The target is the low molecular weight protein arginine phosphatase from Candidatus Methanollivieraceae.

Target sequence: MPKSNHKKYKSILIVCSANTCRSPMAEAMLKKMIPDGIEIRSAGVSSIARNGGLMSLDARLALDDDEFYDEFFENFRTTSLRWHRDLIEQSDLILSMTREQKDKVLEFEEAKEKEVFTLKEFVRDDGSYKSSIFEDDISDPFGEDDSSYLRCREEIERCLKKVMEDVT

Starting nanobody, numbered sequentially along the chain: EVKLVESGGGLVQPGGSLRLSCAASGSTSSIDIMGWYRQTPGKQRDLVADILRDGDTEYGDSVKGRFTISRDNTKNTVYLQMNSLKPEDTAVYYCYGVSSSFKEYWGQGTQVTVSS

Here is the predicted structure of the unmutated complex.
Amino acid sequence: MPKSNHKKYKSILIVCSANTCRSPMAEAMLKKMIPDGIEIRSAGVSSIARNGGLMSLDARLALDDDEFYDEFFENFRTTSLRWHRDLIEQSDLILSMTREQKDKVLEFEEAKEKEVFTLKEFVRDDGSYKSSIFEDDISDPFGEDDSSYLRCREEIERCLKKVMEDVT
Amino acid sequence: EVKLVESGGGLVQPGGSLRLSCAASGSTSSIDIMGWYRQTPGKQRDLVADILRDGDTEYGDSVKGRFTISRDNTKNTVYLQMNSLKPEDTAVYYCYGVSSSFKEYWGQGTQVTVSS
């Protein structure tokens, strides 16, 4: 279980399904919280993840109206982890949005011996956890209304503030 | 259900060419992605190339410029044209399909051997 505030990470990989919504929002927010010293990237682990696609507009709109996020959105392109296993090798810490995605990352040989957690799992205080595996998931807002994207963003942001505290 | 059957594998000299085919049968109207993985002994499967129904393609870095994937939607068949083959391309090549509901289908594989 993750719990150490003393480990210095040089690179963090954030993973979701398609790399169009949850993980780009997380990458953008964490980069704003930690502007240098740690390489922060995101990728999609699903078979539908593509390279060179765009971040979801709904995901951009869930972030603050901010020049940093405008620039991020303009420059961001999706990455498929299945095509870029080198990202796993290059990363010190891998954080997924769901337990299913964590399990898919762990299927790669490159993930052997890597620290791989869900975002919620990583930020738990004492490392002990109770009950449902679904308590560790950040749900996919795709195809839902604007309020679902905002709730997703807020949930991710709460976790990332703890990530920043733990890794800085 | 969908069944995938590969053909076209074989033995070829370095620098040579082969063309793999994979025919899909059954409930094929839902297959959005078709493509190829390969596996060398002692290694995990590597994604080689895939192609969407609309013709959009992706390639692994080690095969870009040498391999070309194409798809005939009327025949439900995907092809992999492999040129400038290297000993490192020796592998079992598996046809792969993904439905619109994200269900995955696999062929049984065809051996490609590149050896002088």

All structures and binding outcomes here were predicted by computer, and none was measured at the bench.

The first mutant combined D50->F, D56->N and E58->R in the binder's CDR2. All three original residues formed salt bridges with target R50; D50 also paired with target R82, and E58 lay against target N51 and W83. This mutant was expected to be a far weaker binder than the starting baseline. It could not be placed reliably on the target, probably because an acidic patch facing arginines had become positively charged.

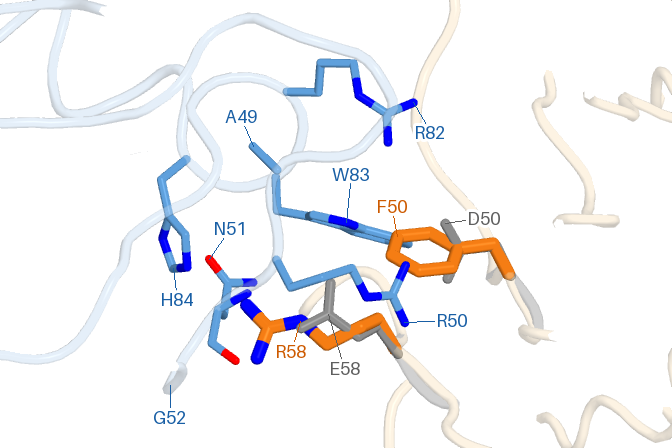
E58->R and D50->F laid onto the earlier design's pose near target R50, R82 and W83, with old side chains gray, new ones orange and target residues blue. In every panel, a dashed line is a polar contact in that particular model; only those that persist from model to model count as bonds in the text.

The next mutant paired I33->L in CDR1 with D56->N. I33 had grazed target S47 and I48, while D56 was paired with target R50. The prediction was for a stronger binder, and both swaps entered the baseline. L33 brushed target S47, R50 and R82, and N56 held R50 through a hydrogen bond. A full charge thus seemed unnecessary at binder position 56, though either swap could have supplied the gain.

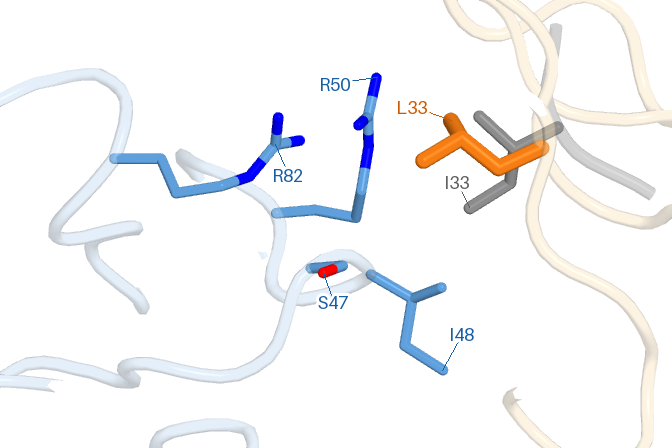
I33->L near target S47, I48, R50 and R82.

L33->I and N56->D then restored the original residues, alongside Y59->K in CDR2. L33 had only light contacts, N56 had its bond to target R50, and Y59 skimmed target W83. This combination was expected to bind more weakly than the baseline. I33 packed against target I48 and the salt bridge at position 56 returned, but binder D50 lost its packing with W83. The reversions or the added positive charge could have been responsible.

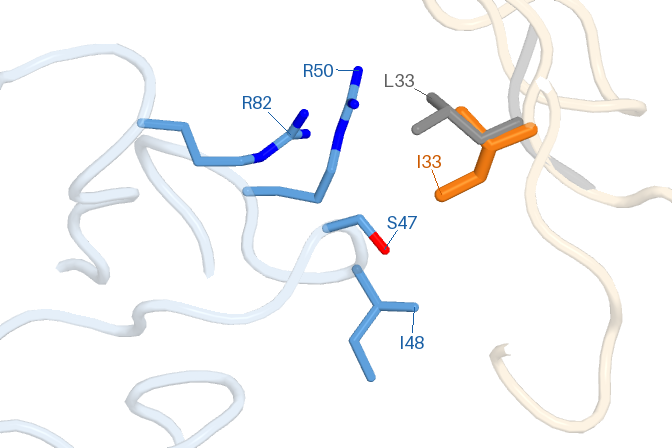
L33->I beside target S47, I48, R50 and R82.

Another mutant joined L33->M to Y96->L in CDR3, replacing the lightly touching leucine and a tyrosine that hydrogen-bonded to target S47. A weaker binder was predicted. M33 packed against S47, but L96 made no lasting contact, and binder E58 no longer rested on target N51. Leucine lacks tyrosine's reach and hydroxyl group, which may explain part of the decline.

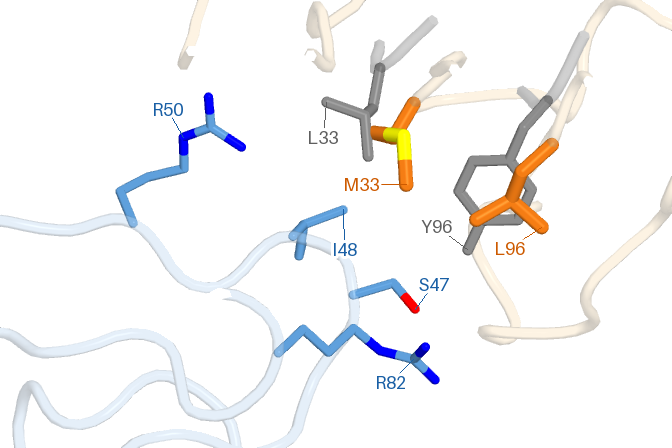
L33->M and Y96->L with target S47, I48, R50 and R82.

The swaps L33->Q, E58->L and Y96->G came together. Besides the contacts of L33 and Y96 around target S47, they affected E58, which packed against target R50, N51 and W83 and hydrogen-bonded to N51, including its backbone. The mutant was expected to be a much weaker binder, with no dependable bound arrangement. Leucine cannot make those hydrogen bonds, although the other swaps may also have hurt.

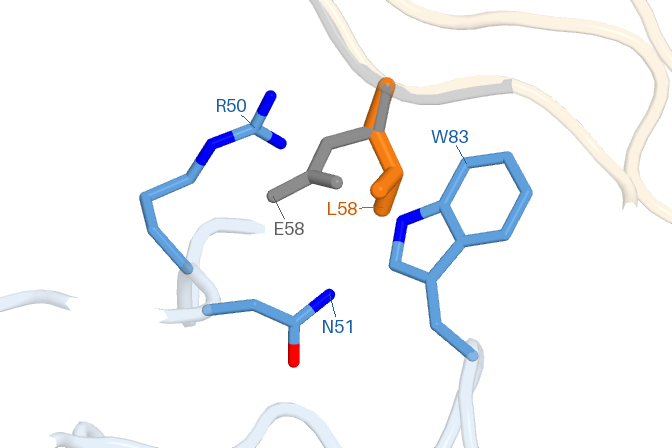
E58->L laid onto the earlier design's pose beside target R50, N51 and W83.

E58->Y was tested alone, changing the same glutamate that held target R50, N51 and W83. Predicted binding was far weaker, and the binder's position was again uncertain. This single swap showed how sensitive the site was: a bulky, neutral ring probably could not reproduce the carboxylate's fit against N51 or its attraction to R50.

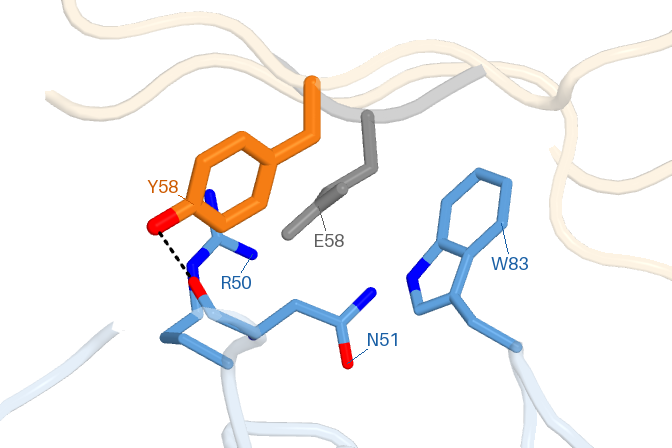
E58->Y with target R50, N51 and W83.

In CDR3, F102->L replaced a phenylalanine that rested on target I48. The mutant was expected to be a stronger binder and became the baseline. L102 kept the I48 contact, while binder V98 gained packing with target S47 and binder Y96 a hydrogen bond to target R82. The smaller hydrophobic side chain may have let the loop settle closer.

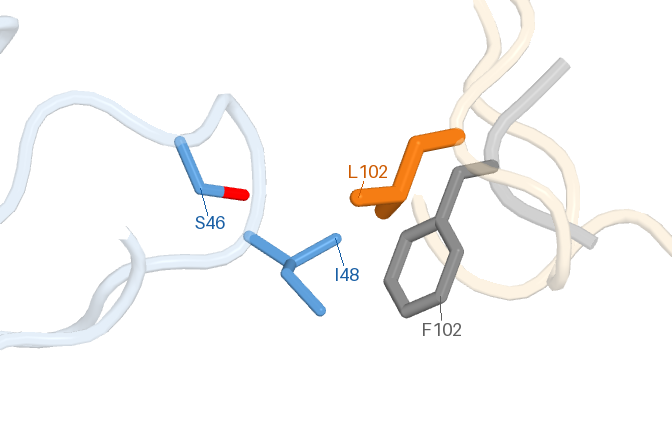
F102->L near target S46 and I48.

The following mutant carried D50->S, L52->Y and V98->F. D50 had bridged target R50 and R82 and touched W83, L52 in CDR2 lay along target R50, and V98 met target S47. A far weaker binder was expected, and no convincing complex emerged. Loss of the central charge was a plausible cause, as was crowding by the new aromatic rings.

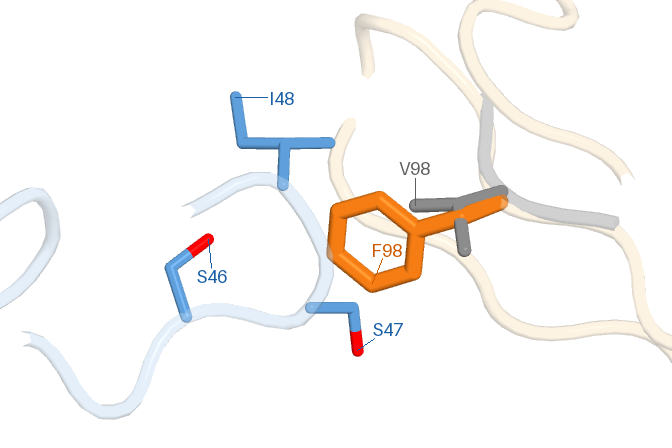
V98->F laid onto the earlier design's pose near target S46, S47 and I48.

D32->E in CDR1, D54->T in CDR2 and S101->G in CDR3 all changed residues without steady target contacts. Together they gave what was expected to be a stronger binder, and all were carried forward. E32 packed against target I48, while T54 and G101 still made no steady contact. Binder D50 gained a hydrogen bond to target W83, although Y96 lost its bond to R82 and framework Q44 its packing with target R85. Glutamate's extra reach may have helped, but it was not tested alone.

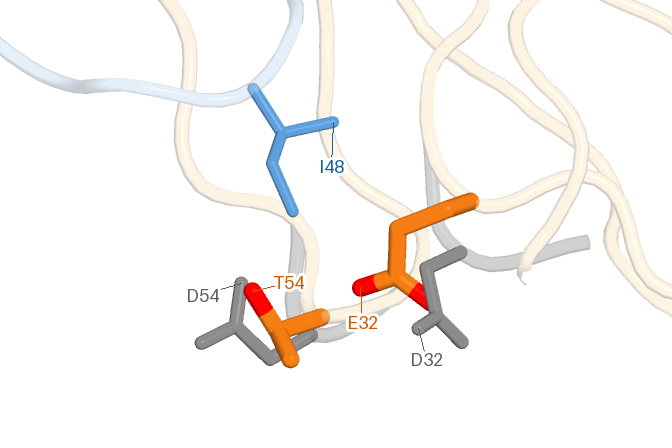
D32->E and D54->T, shown with target I48.

Y59->F removed the hydroxyl from a binder residue that only skimmed target W83. The mutant was expected to be an equally good binder, or nearly so, and the baseline kept tyrosine. F59 touched W83 just as lightly, suggesting that the hydroxyl contributed little.

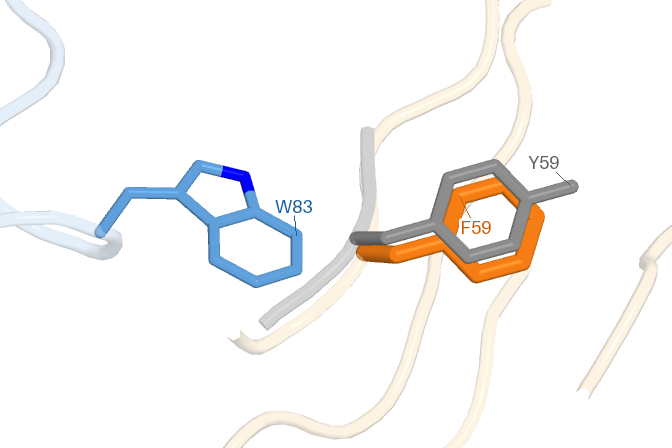
Y59->F beside target W83.

Next came E32->Q and L52->F, at binder residues that packed against target I48 and R50, respectively. Expected binding was much weaker. Q32 lost its contact, and although F52 touched both I48 and R50, binder D50 and N56 lost their bonds to R50. D50 also lost its hydrogen bond to target W83. The larger ring may have disturbed the polar network around the arginine, though the swap at position 32 could have contributed.

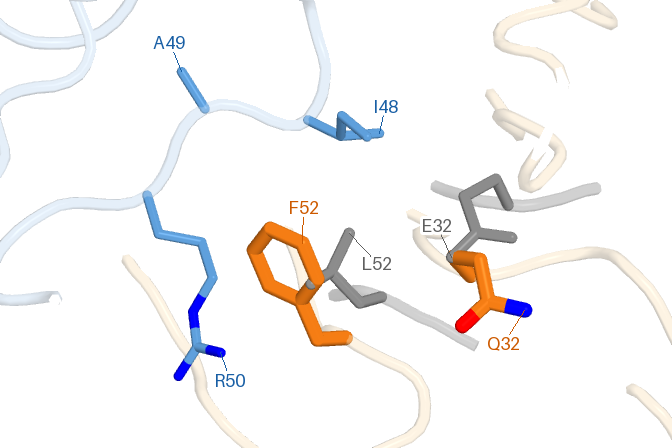
L52->F and E32->Q near target I48, A49 and R50.

Y59->F returned with Y96->N. In the baseline, Y59 grazed target W83, and Y96 grazed target S47 and R82. This pair was expected to make a weaker binder. F59 kept its light contact, but N96 had no steady one. Also lost were binder E32's packing, D50's hydrogen bond to W83, and the salt bridge from binder E104 to target K104. Since Y59->F alone had changed little, Y96->N was the likely cause; the tyrosine may have supported neighboring contacts.

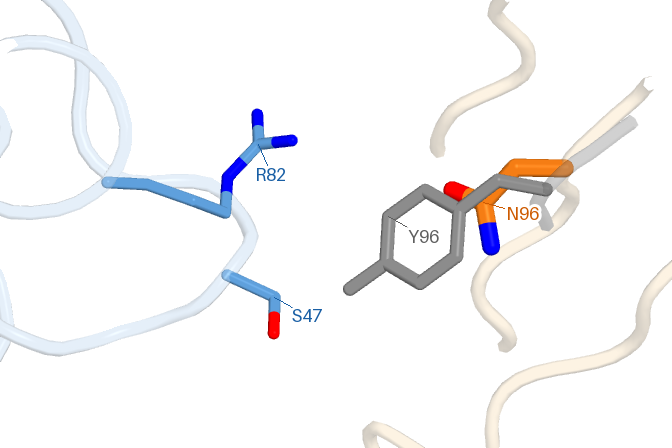
Y96->N with target S47 and R82.

E32->D and N56->D put aspartates back where E32 touched target I48 and N56 hydrogen-bonded to target R50. The prediction was a weaker binder. D32 lost the I48 contact, and D56 regained its salt bridge. Binder E58 picked up a hydrogen bond to target W83, but D50 lost its hold on that ring. As in the earlier reversion, restoring this salt bridge did not ensure a gain, perhaps because another acid unsettled the cluster around R50.

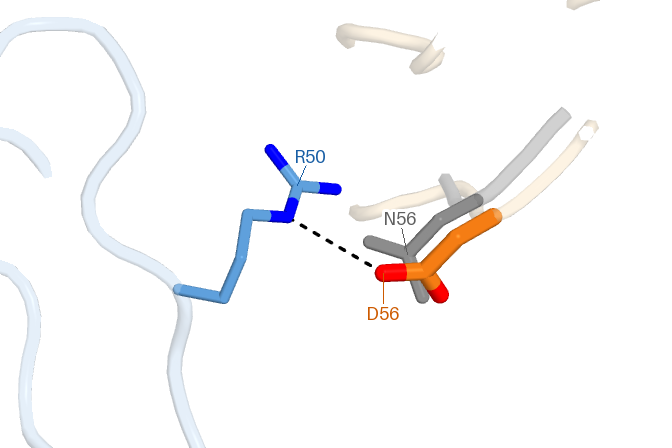
N56->D beside target R50.

The single swap D50->H replaced the binder aspartate that paired with target R50 and R82 and both packed against and hydrogen-bonded to W83. The mutant was expected to be a far weaker binder and had no reliable docking position. Histidine is larger and lacks the negative charge, so this site probably needed a compact acid between the arginines.

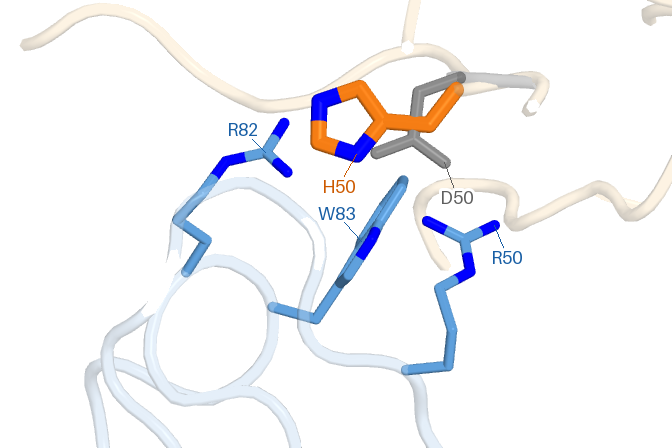
D50->H laid onto the earlier design's pose among target R50, R82 and W83.

A further mutant combined L33->Y, Y59->E and Y96->N. L33 by now packed against target I48, while the tyrosines lightly touched target W83 (Y59) and S47 and R82 (Y96). It was predicted to bind much more weakly. Y33 met S47 and hydrogen-bonded to R82, E59 still grazed W83, and N96 made no steady contact. Binder E32 lost I48, and both N56's bond and E58's packing with target R50 disappeared. The new bond apparently could not offset these losses, which could not be assigned to one swap.

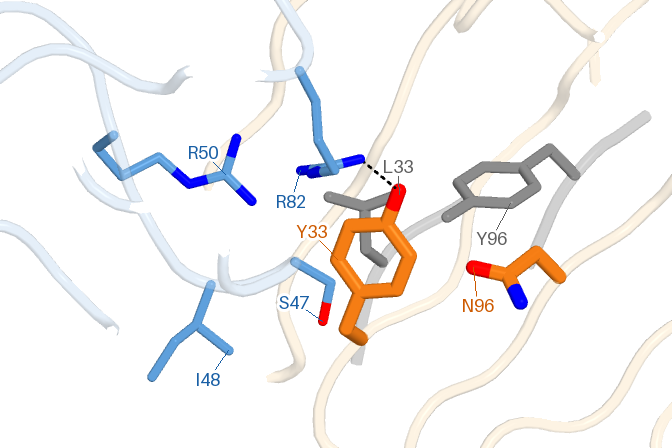
L33->Y and Y96->N near target S47, I48, R50 and R82.

L33->V and E58->N shortened the leucine on target I48 and the glutamate engaging target R50, N51 and W83. A weaker binder was expected. V33 packed against target S47 instead. N58 hydrogen-bonded to the backbone of target A49 and N51 and still touched R50 and W83, but could form no salt bridge. Binder E32 lost I48, and D50 lost its bonds to R82 and W83. Keeping a small polar group at position 58 may explain why the decline was milder than with leucine, tyrosine or arginine there.

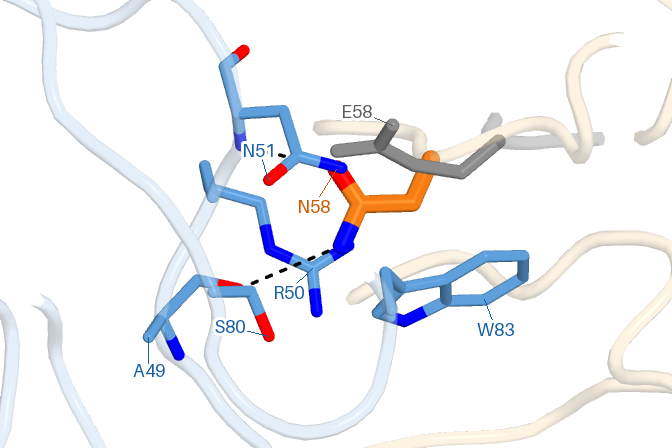
E58->N with target A49, R50, N51 and W83.

The best design carried D32->E, I33->L, D54->T, D56->N, S101->G and F102->L. It had a confidently modelled interface and was expected to be a far stronger binder than the starting nanobody.

Final sequence: EVKLVESGGGLVQPGGSLRLSCAASGSTSSIELMGWYRQTPGKQRDLVADILRTGNTEYGDSVKGRFTISRDNTKNTVYLQMNSLKPEDTAVYYCYGVSSGLKEYWGQGTQVTVSS

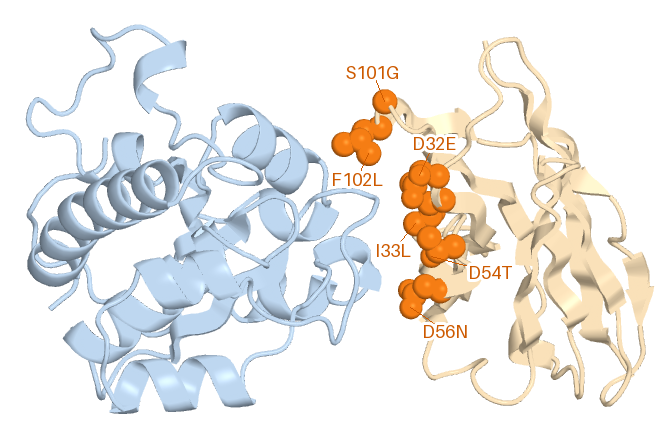
The final complex, with the target pale blue, the binder pale orange and the side chains that differ from the start as orange spheres.

For this target, the predictions favored acidic side chains at binder positions 50 and 58, facing the patch formed by target R50, N51, R82 and W83. Around them, they favored leucine at binder position 52 and neutral asparagine at 56, although those positions were changed only in combinations. Target I48 was best met by aliphatic surfaces from binder L33, V98 and L102 and the stem of E32; leucine at 102 was the only gain isolated by a single swap. Binder Y96 appeared worth keeping despite its light contact, while position 59 tolerated phenylalanine.

The rest of the modelled interface came from residues that were never varied: framework Y37 and L47 against target R82, L47 also against W83, Q44 and R45 against target R85, and CDR3 E104 paired with target K104. The predictions argued against removing the central acids, placing large rings at binder positions 50, 52 or 58, and assuming that an added salt bridge or hydrogen bond would help when it came at the expense of neighboring contacts.